# Minibinder variants against the head-to-tail stopper

The binder covered a patch of the head-to-tail stopper made of β-strands and neighbouring loops. The strands presented aromatic, aliphatic and charged side chains, while the N-terminal segment and a loop near the C-terminus were largely hydrophobic.

Target sequence: MNLMTEPIGLKTRGAPVDGEFDDYGNQVYGSDIVSVRYGWYEPRSSGEDTSAKDQQVYGYWVVLPLDAPIAGADAVVLFGTVGDDGQMVGGEHYKVVGQPGRQPAGFLVPGFIKAAVERVTG

The starting design was a 68-residue minibinder with two helices joined by a loop.

Starting sequence: SSLKEKLEMIEELFEIYVEEFESSVEELKKQAEEEGESEESLQSTIRIVFKFIVAGFLDKAEEILNSN

Backbone model:
């Protein structure tokens, strides 16, 4: 039984474009790269603050394989789909909260990353 | 193997998986105390481990039931 069935995107900045700098002298980078790994996610208990609904924070616990490039990711993409080319299509962007935990493989339990993520609202 | 023999094998398998879960929970609690992990985060990790252990047990039990 495979529990790791949900596509999860790990978004990083693309490679620097050699010799290209913007009007402020900053390195120009290529399009964002979304690496797809399969895992699962479940809602985090937020201590639900119903008094400020327009500032609600949405959060999840995300479970990923140990090889997921979570440390370099600027965003985690949930609720997307994987297109024919293996790319993430759509989805909602979340930021990682705190340090992801890494649990090594045990006798009967595979290794996994556990990350807390939340959606930034304005 | 008879059905009775298969069920006895599954019972032994269950005991092994329960012991592993209990051991894992003990280690997770110790780790959480040492690192100051929140109770919510600890319970989340315990649920994750439980799901993996149950999935593994069900796969092995099914293999036993389907064996000749």
């Amino acid at each position: 039984m495979n529990l790791m069935t949900e596509p999860i995107g790990l978004k990083t900045r693309g490679a620097p474009v050699d010799g290209e700098f913007d009007d402020y002298g900053n390195q120009v980078y290529g399009s964002d790269i979304v690496s797809v790994r399969y895992g699962w996610y479940e809602p985090r208990s937020s201590g639900e603050d119903t008094s400020a609904k327009d500032q609600q924070v949405y959060g999840y616990w995300v479970v990923l394989p140990l090889d997921a490039p979570i440390a370099g990711a600027d965003a985690v993409v949930l609720f997307g789909t994987v297109g024919d080319d293996g790319q993430m299509v759509g989805g909602e962007h979340y930021k990682v909260v705190g340090q992801p935990g890494r649990q090594p493989a045990g006798f009967l339990v595979p290794g996994f990353i556990k990350a807390a993520v939340e959606r930034v609202t304005g | 193997s008879s059905l009775k023999e298969k069920l006895e094998m599954i019972e032994e398998l269950f005991e092994i998986y329960v012991e592993e879960f209990e051991s894992s929970v003990e280690e997770l609690k110790k780790q959480a105390e040492e690192e100051g992990e929140s109770e919510e985060s600890l319970q989340s990790t315990i649920r994750i481990v439980f799901k993996f252990i149950v999935a593994g047990f069900l796969d092995k039990a099914e293999e036993i039931l389907n064996s000749n």

All structures and outcomes here were computed by prediction, and none was measured. Each trial was built on the best design so far, called the parent, and compared with it. All mutations were in the binder.

## 1. F52V

F52V brought a large predicted loss and was dropped. In the parent, F52 on helix 2 sat among the target's hydrophobic L3, M4, W40, V109, P110 and F112. The valine variant could not be placed reliably on the target, possibly because the smaller side chain left this pocket underfilled.

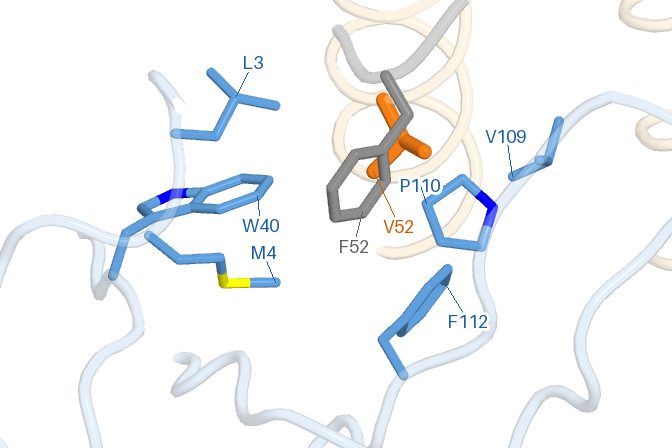
F52V beside target L3, M4, W40, V109, P110 and F112, with the old side chain gray, the new one orange and target residues blue. Dashes in these pictures mark polar contacts in a single prediction; only those that persist from model to model count as bonds in the text.

## 2. Y17A

With Y17A, the design ranked higher and became the parent. The tyrosine on helix 1 had rested against target L108, which alanine hardly reached. Binder I16 now met target F107, and binder E20 gained hydrogen bonds to the backbone of target F107 and L108, although binder E37 lost its salt bridge to target K114. Removing the bulky ring may have let helix 1 settle against the target loop.

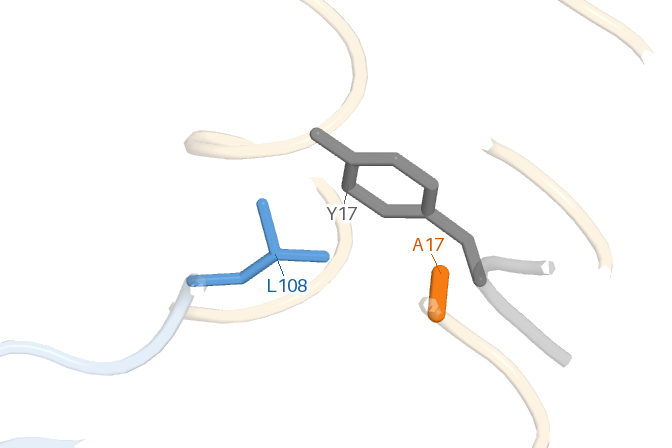
Y17A beside target L108.

## 3. E20D

E20D was predicted to weaken binding sharply and was discarded. E20 on helix 1 had lain along target G106, F107 and L108, hydrogen bonding to the backbone from F107 to V109. Aspartate kept only the bond to L108. Since both side chains are acidic, the loss probably reflected aspartate's shorter reach.

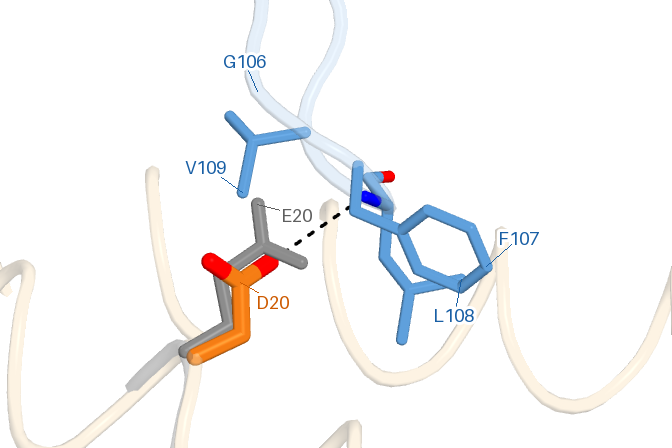
E20D beside target G106, F107, L108 and V109.

## 4. K4E, L58M and D59N

Together, K4E, L58M and D59N left predicted binding essentially unchanged, and the parent stayed. Binder position 4 made no lasting target contact in either form, and M58 lost the leucine's marginal contact with target M1. N59 preserved the aspartate's hydrogen bond to the M1 backbone and also leaned against that residue.

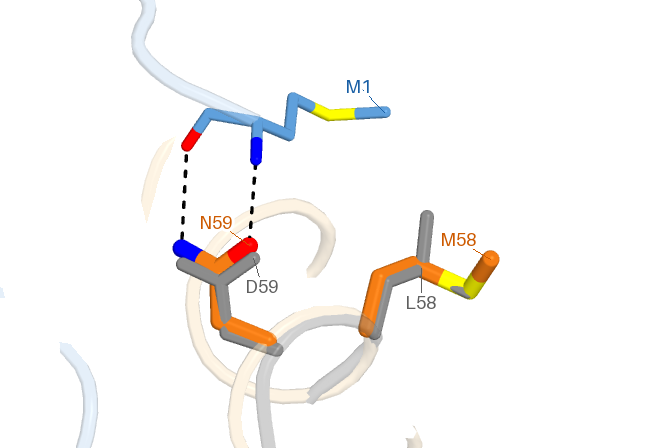
D59N and L58M beside target M1.

## 5. R47Y

R47Y ranked about level with the parent and was not kept. The salt bridge from R47 on helix 2 to target E42 gave way to a glancing tyrosine contact, while binder K51 gained contact with target W40. The bridge therefore appeared dispensable.

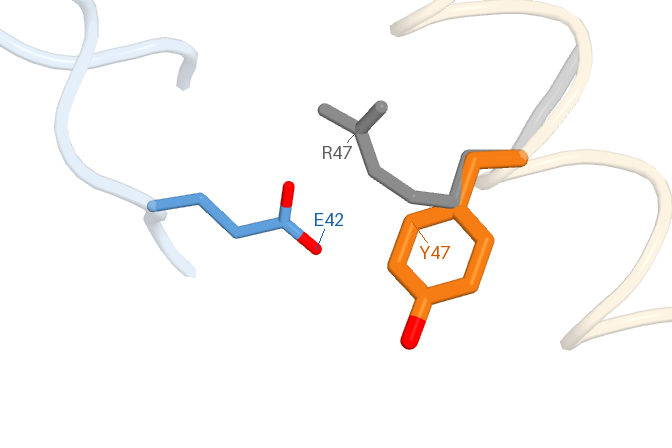
R47Y beside target E42.

## 6. E27R

E27R gave a predicted gain and was carried forward. The glutamate on helix 1 had made no persistent target contact, whereas arginine hydrogen bonded to target Q103 and lay against P104. Its long side chain, tipped with hydrogen bond donors, plausibly extended the interface.

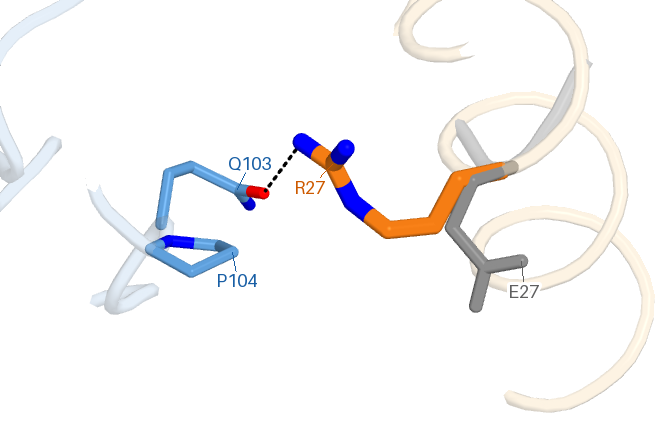
E27R beside target Q103 and P104.

## 7. K51E

Predicted binding held steady with K51E, so the parent was retained. Reversing this charge on helix 2 removed a salt bridge to target E42. The glutamate instead touched target W40, and binder S44 gained a hydrogen bond to target K114, which may have compensated.

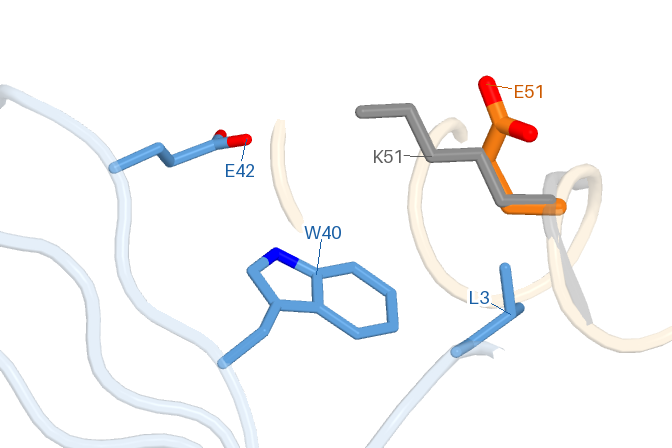
K51E beside target L3, W40 and E42.

## 8. D59K

D59K made no appreciable difference to predicted binding and was set aside. Lysine lost the aspartate's hydrogen bond to the backbone of target M1 and only grazed that residue, while binder S44 gained a bond to target K114. This end of helix 2 seemed to tolerate either charge.

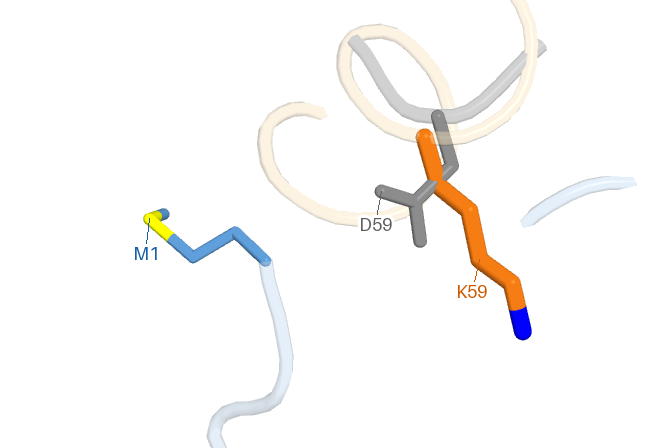
D59K beside target M1.

## 9. L28K

L28K ranked far lower and was rejected. L28 on helix 1 had only brushed target Q103. Lysine formed a hydrogen bond to it, but binder R27 lost its contacts with both Q103 and P104. The lysine may have displaced its neighbour, or losing leucine may have disturbed packing between the binder's helices.

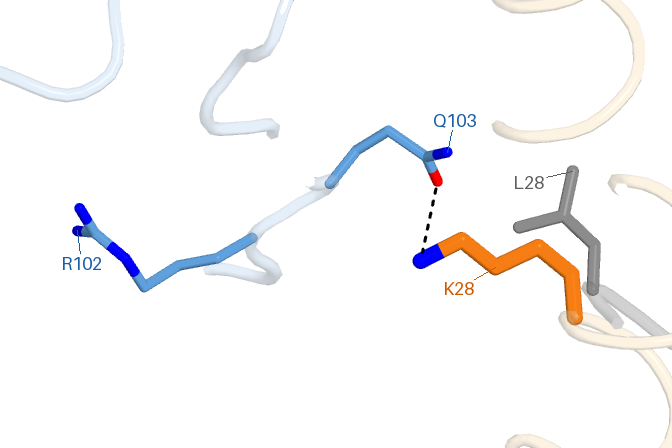
L28K beside target R102 and Q103.

## 10. E37D, S44A and D59N

The combination of E37D, S44A and D59N was predicted to improve binding and became the parent. In the binder's loop, D37 lost the glutamate's faint contact with target K114. A44 sat against target W61 as serine had, and N59 kept the backbone hydrogen bond to target M1 while adding packing there. Elsewhere, binder E40 lost its bond to the backbone of target S45, and binder I53 left target L108. These contacts did not clearly explain the gain, and no single mutation could be credited.

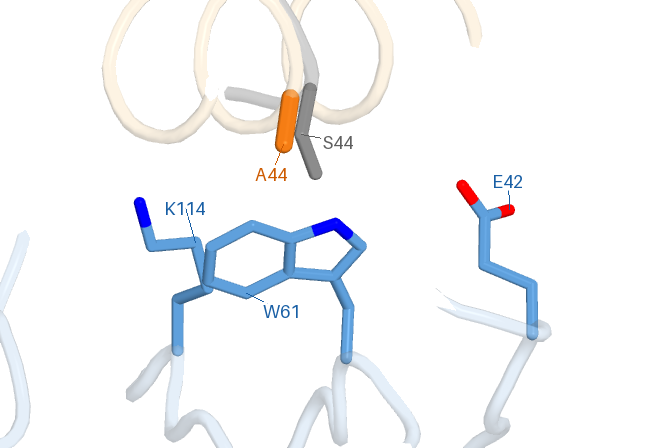
S44A beside target E42, W61 and K114.

## 11. E20D, K51R and F52W

With E20D, K51R and F52W, predicted binding was greatly reduced, and the set was dropped. D20 lost the backbone hydrogen bonds to target F107, L108 and V109, while R51 maintained the salt bridge to target E42. W52 stayed in the hydrophobic pocket but lost target V63 and F112. E20D had been damaging alone and may have accounted for the loss, leaving the effects of the other mutations unresolved.

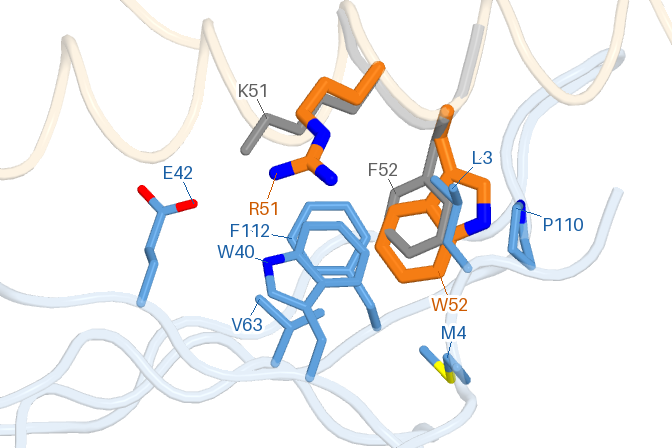
F52W and K51R beside target L3, M4, W40, E42, V63, P110 and F112.

## 12. F52V

Repeated on the newer parent, F52V was again predicted to impair binding severely and was discarded. Valine reached target W40, V109 and P110 but lost L3, M4, V63 and F112. Hydrogen bonds from binder E20 to the target V109 backbone and from binder Q31 to target Q103 also disappeared. Valine appeared too small to span the pocket.

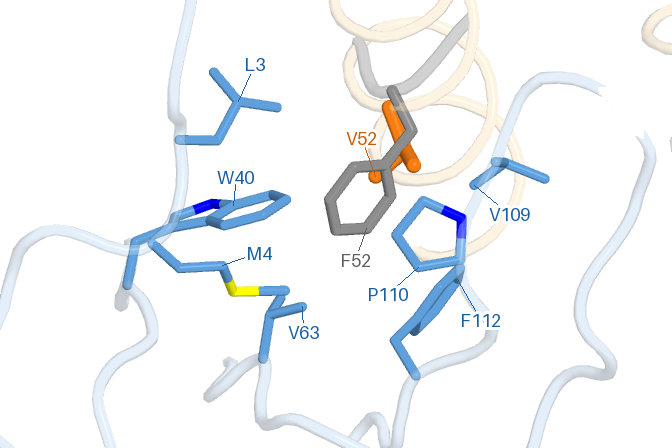
F52V beside target L3, M4, W40, V63, V109, P110 and F112.

## 13. E26A, S41N and I48V

E26A, S41N and I48V together produced no clear predicted gain or loss and were not adopted. Binder position 26 remained without stable target contact. N41 still hydrogen bonded to target K114, though no longer through its backbone, and met target W61. V48 retained target W40, V63 and F112 but lost K114, against which binder A44 and T45 now packed, perhaps making up the difference.

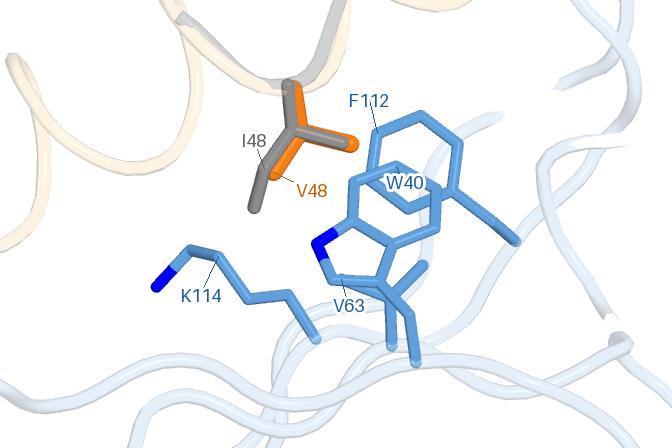
I48V beside target W40, V63, F112 and K114.

## 14. L13W

The L13W variant ranked alongside the parent and did not replace it. Leucine on helix 1 had skimmed target F107 and L108, and tryptophan made fuller contact with L108. Binder K60, however, lost contact with both residues, so the larger ring may simply have traded one interaction for another.

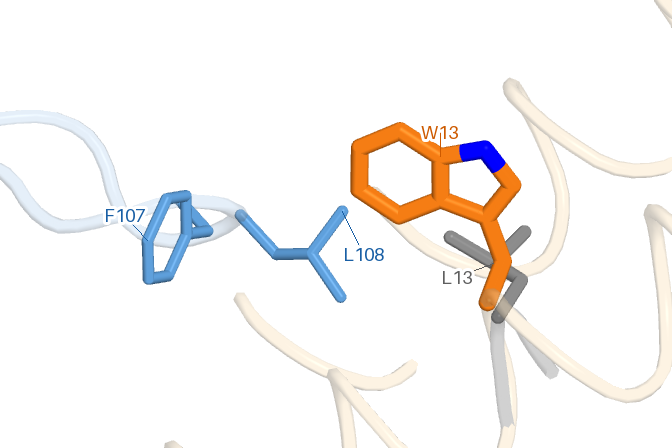
L13W beside target F107 and L108.

## 15. S41A

S41A had little effect on predicted binding and was not carried forward. Alanine lost the serine hydroxyl's hydrogen bond to target K114 but preserved the bond made by the binder backbone. The hydroxyl thus seemed to contribute little.

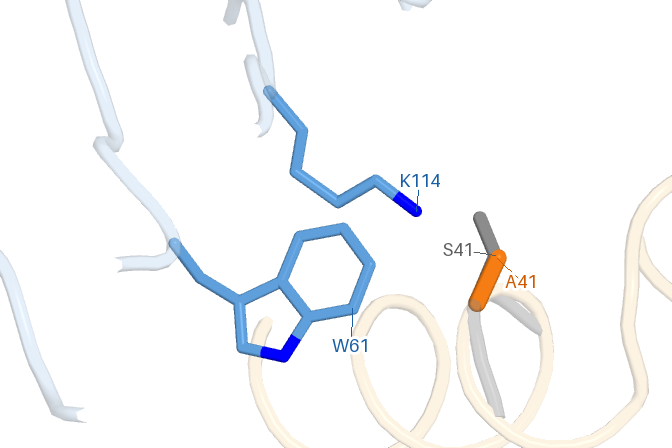
S41A beside target W61 and K114.

## 16. G56Y

Predicted binding was about the same with G56Y, and the parent stood. Tyrosine on helix 2 pressed against target L108, which glycine had scarcely contacted, and binder E40 gained a salt bridge to target R44. Meanwhile, binder I16 lost target F107, and binder E20 lost target G106 and its bond to the F107 backbone. These changes may have cancelled out.

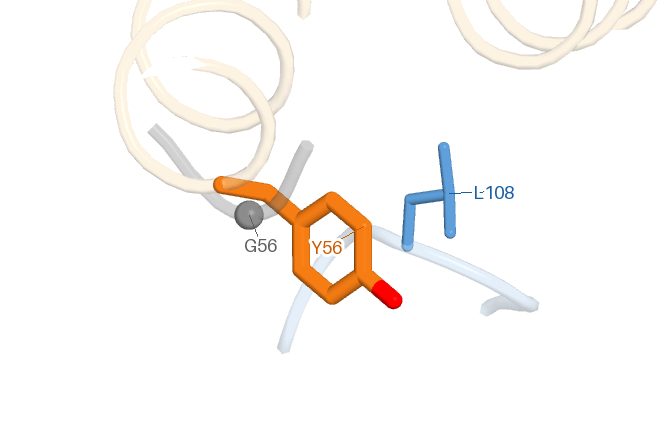
G56Y beside target L108.

## Final design

The best design came from trial 10 and ranked far higher than the start, with a confidently predicted interface. It carried Y17A, E27R, E37D, S44A and D59N.

Final sequence: SSLKEKLEMIEELFEIAVEEFESSVERLKKQAEEEGDSEESLQATIRIVFKFIVAGFLNKAEEILNSN

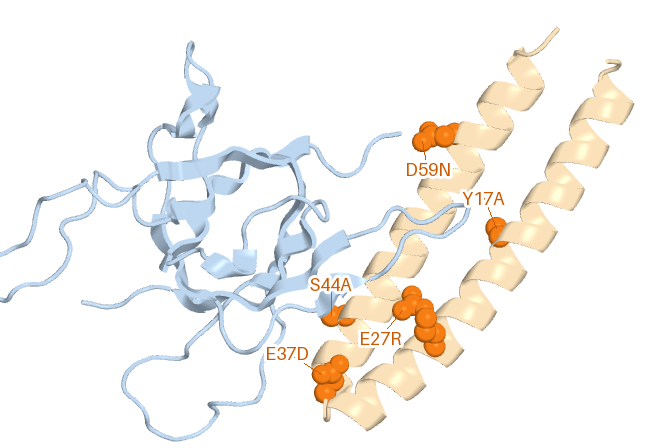
The final complex, with the target pale blue, the binder pale orange and side chains that differ from the start as orange spheres.

## What the target wanted from a binder

The predictions favored phenylalanine at binder position 52, filling the hydrophobic pocket around target W40 and F112, and glutamate at 20, reaching the backbone of target F107 to V109. They also preferred a small alanine over tyrosine at 17, and arginine at 27 to engage target Q103 and P104. An aliphatic side chain at 48 extended the hydrophobic contact, with valine tolerated in the combination tried.

The models were more permissive about either individual salt bridge from binder positions 47 and 51 to target E42, the hydroxyl at 41 and the charge at 59. Added aromatic bulk at 13 or 56 brought no predicted gain. The changes to avoid, according to the predictions, were shrinking F52 to valine, shortening E20 to aspartate and replacing L28 with lysine.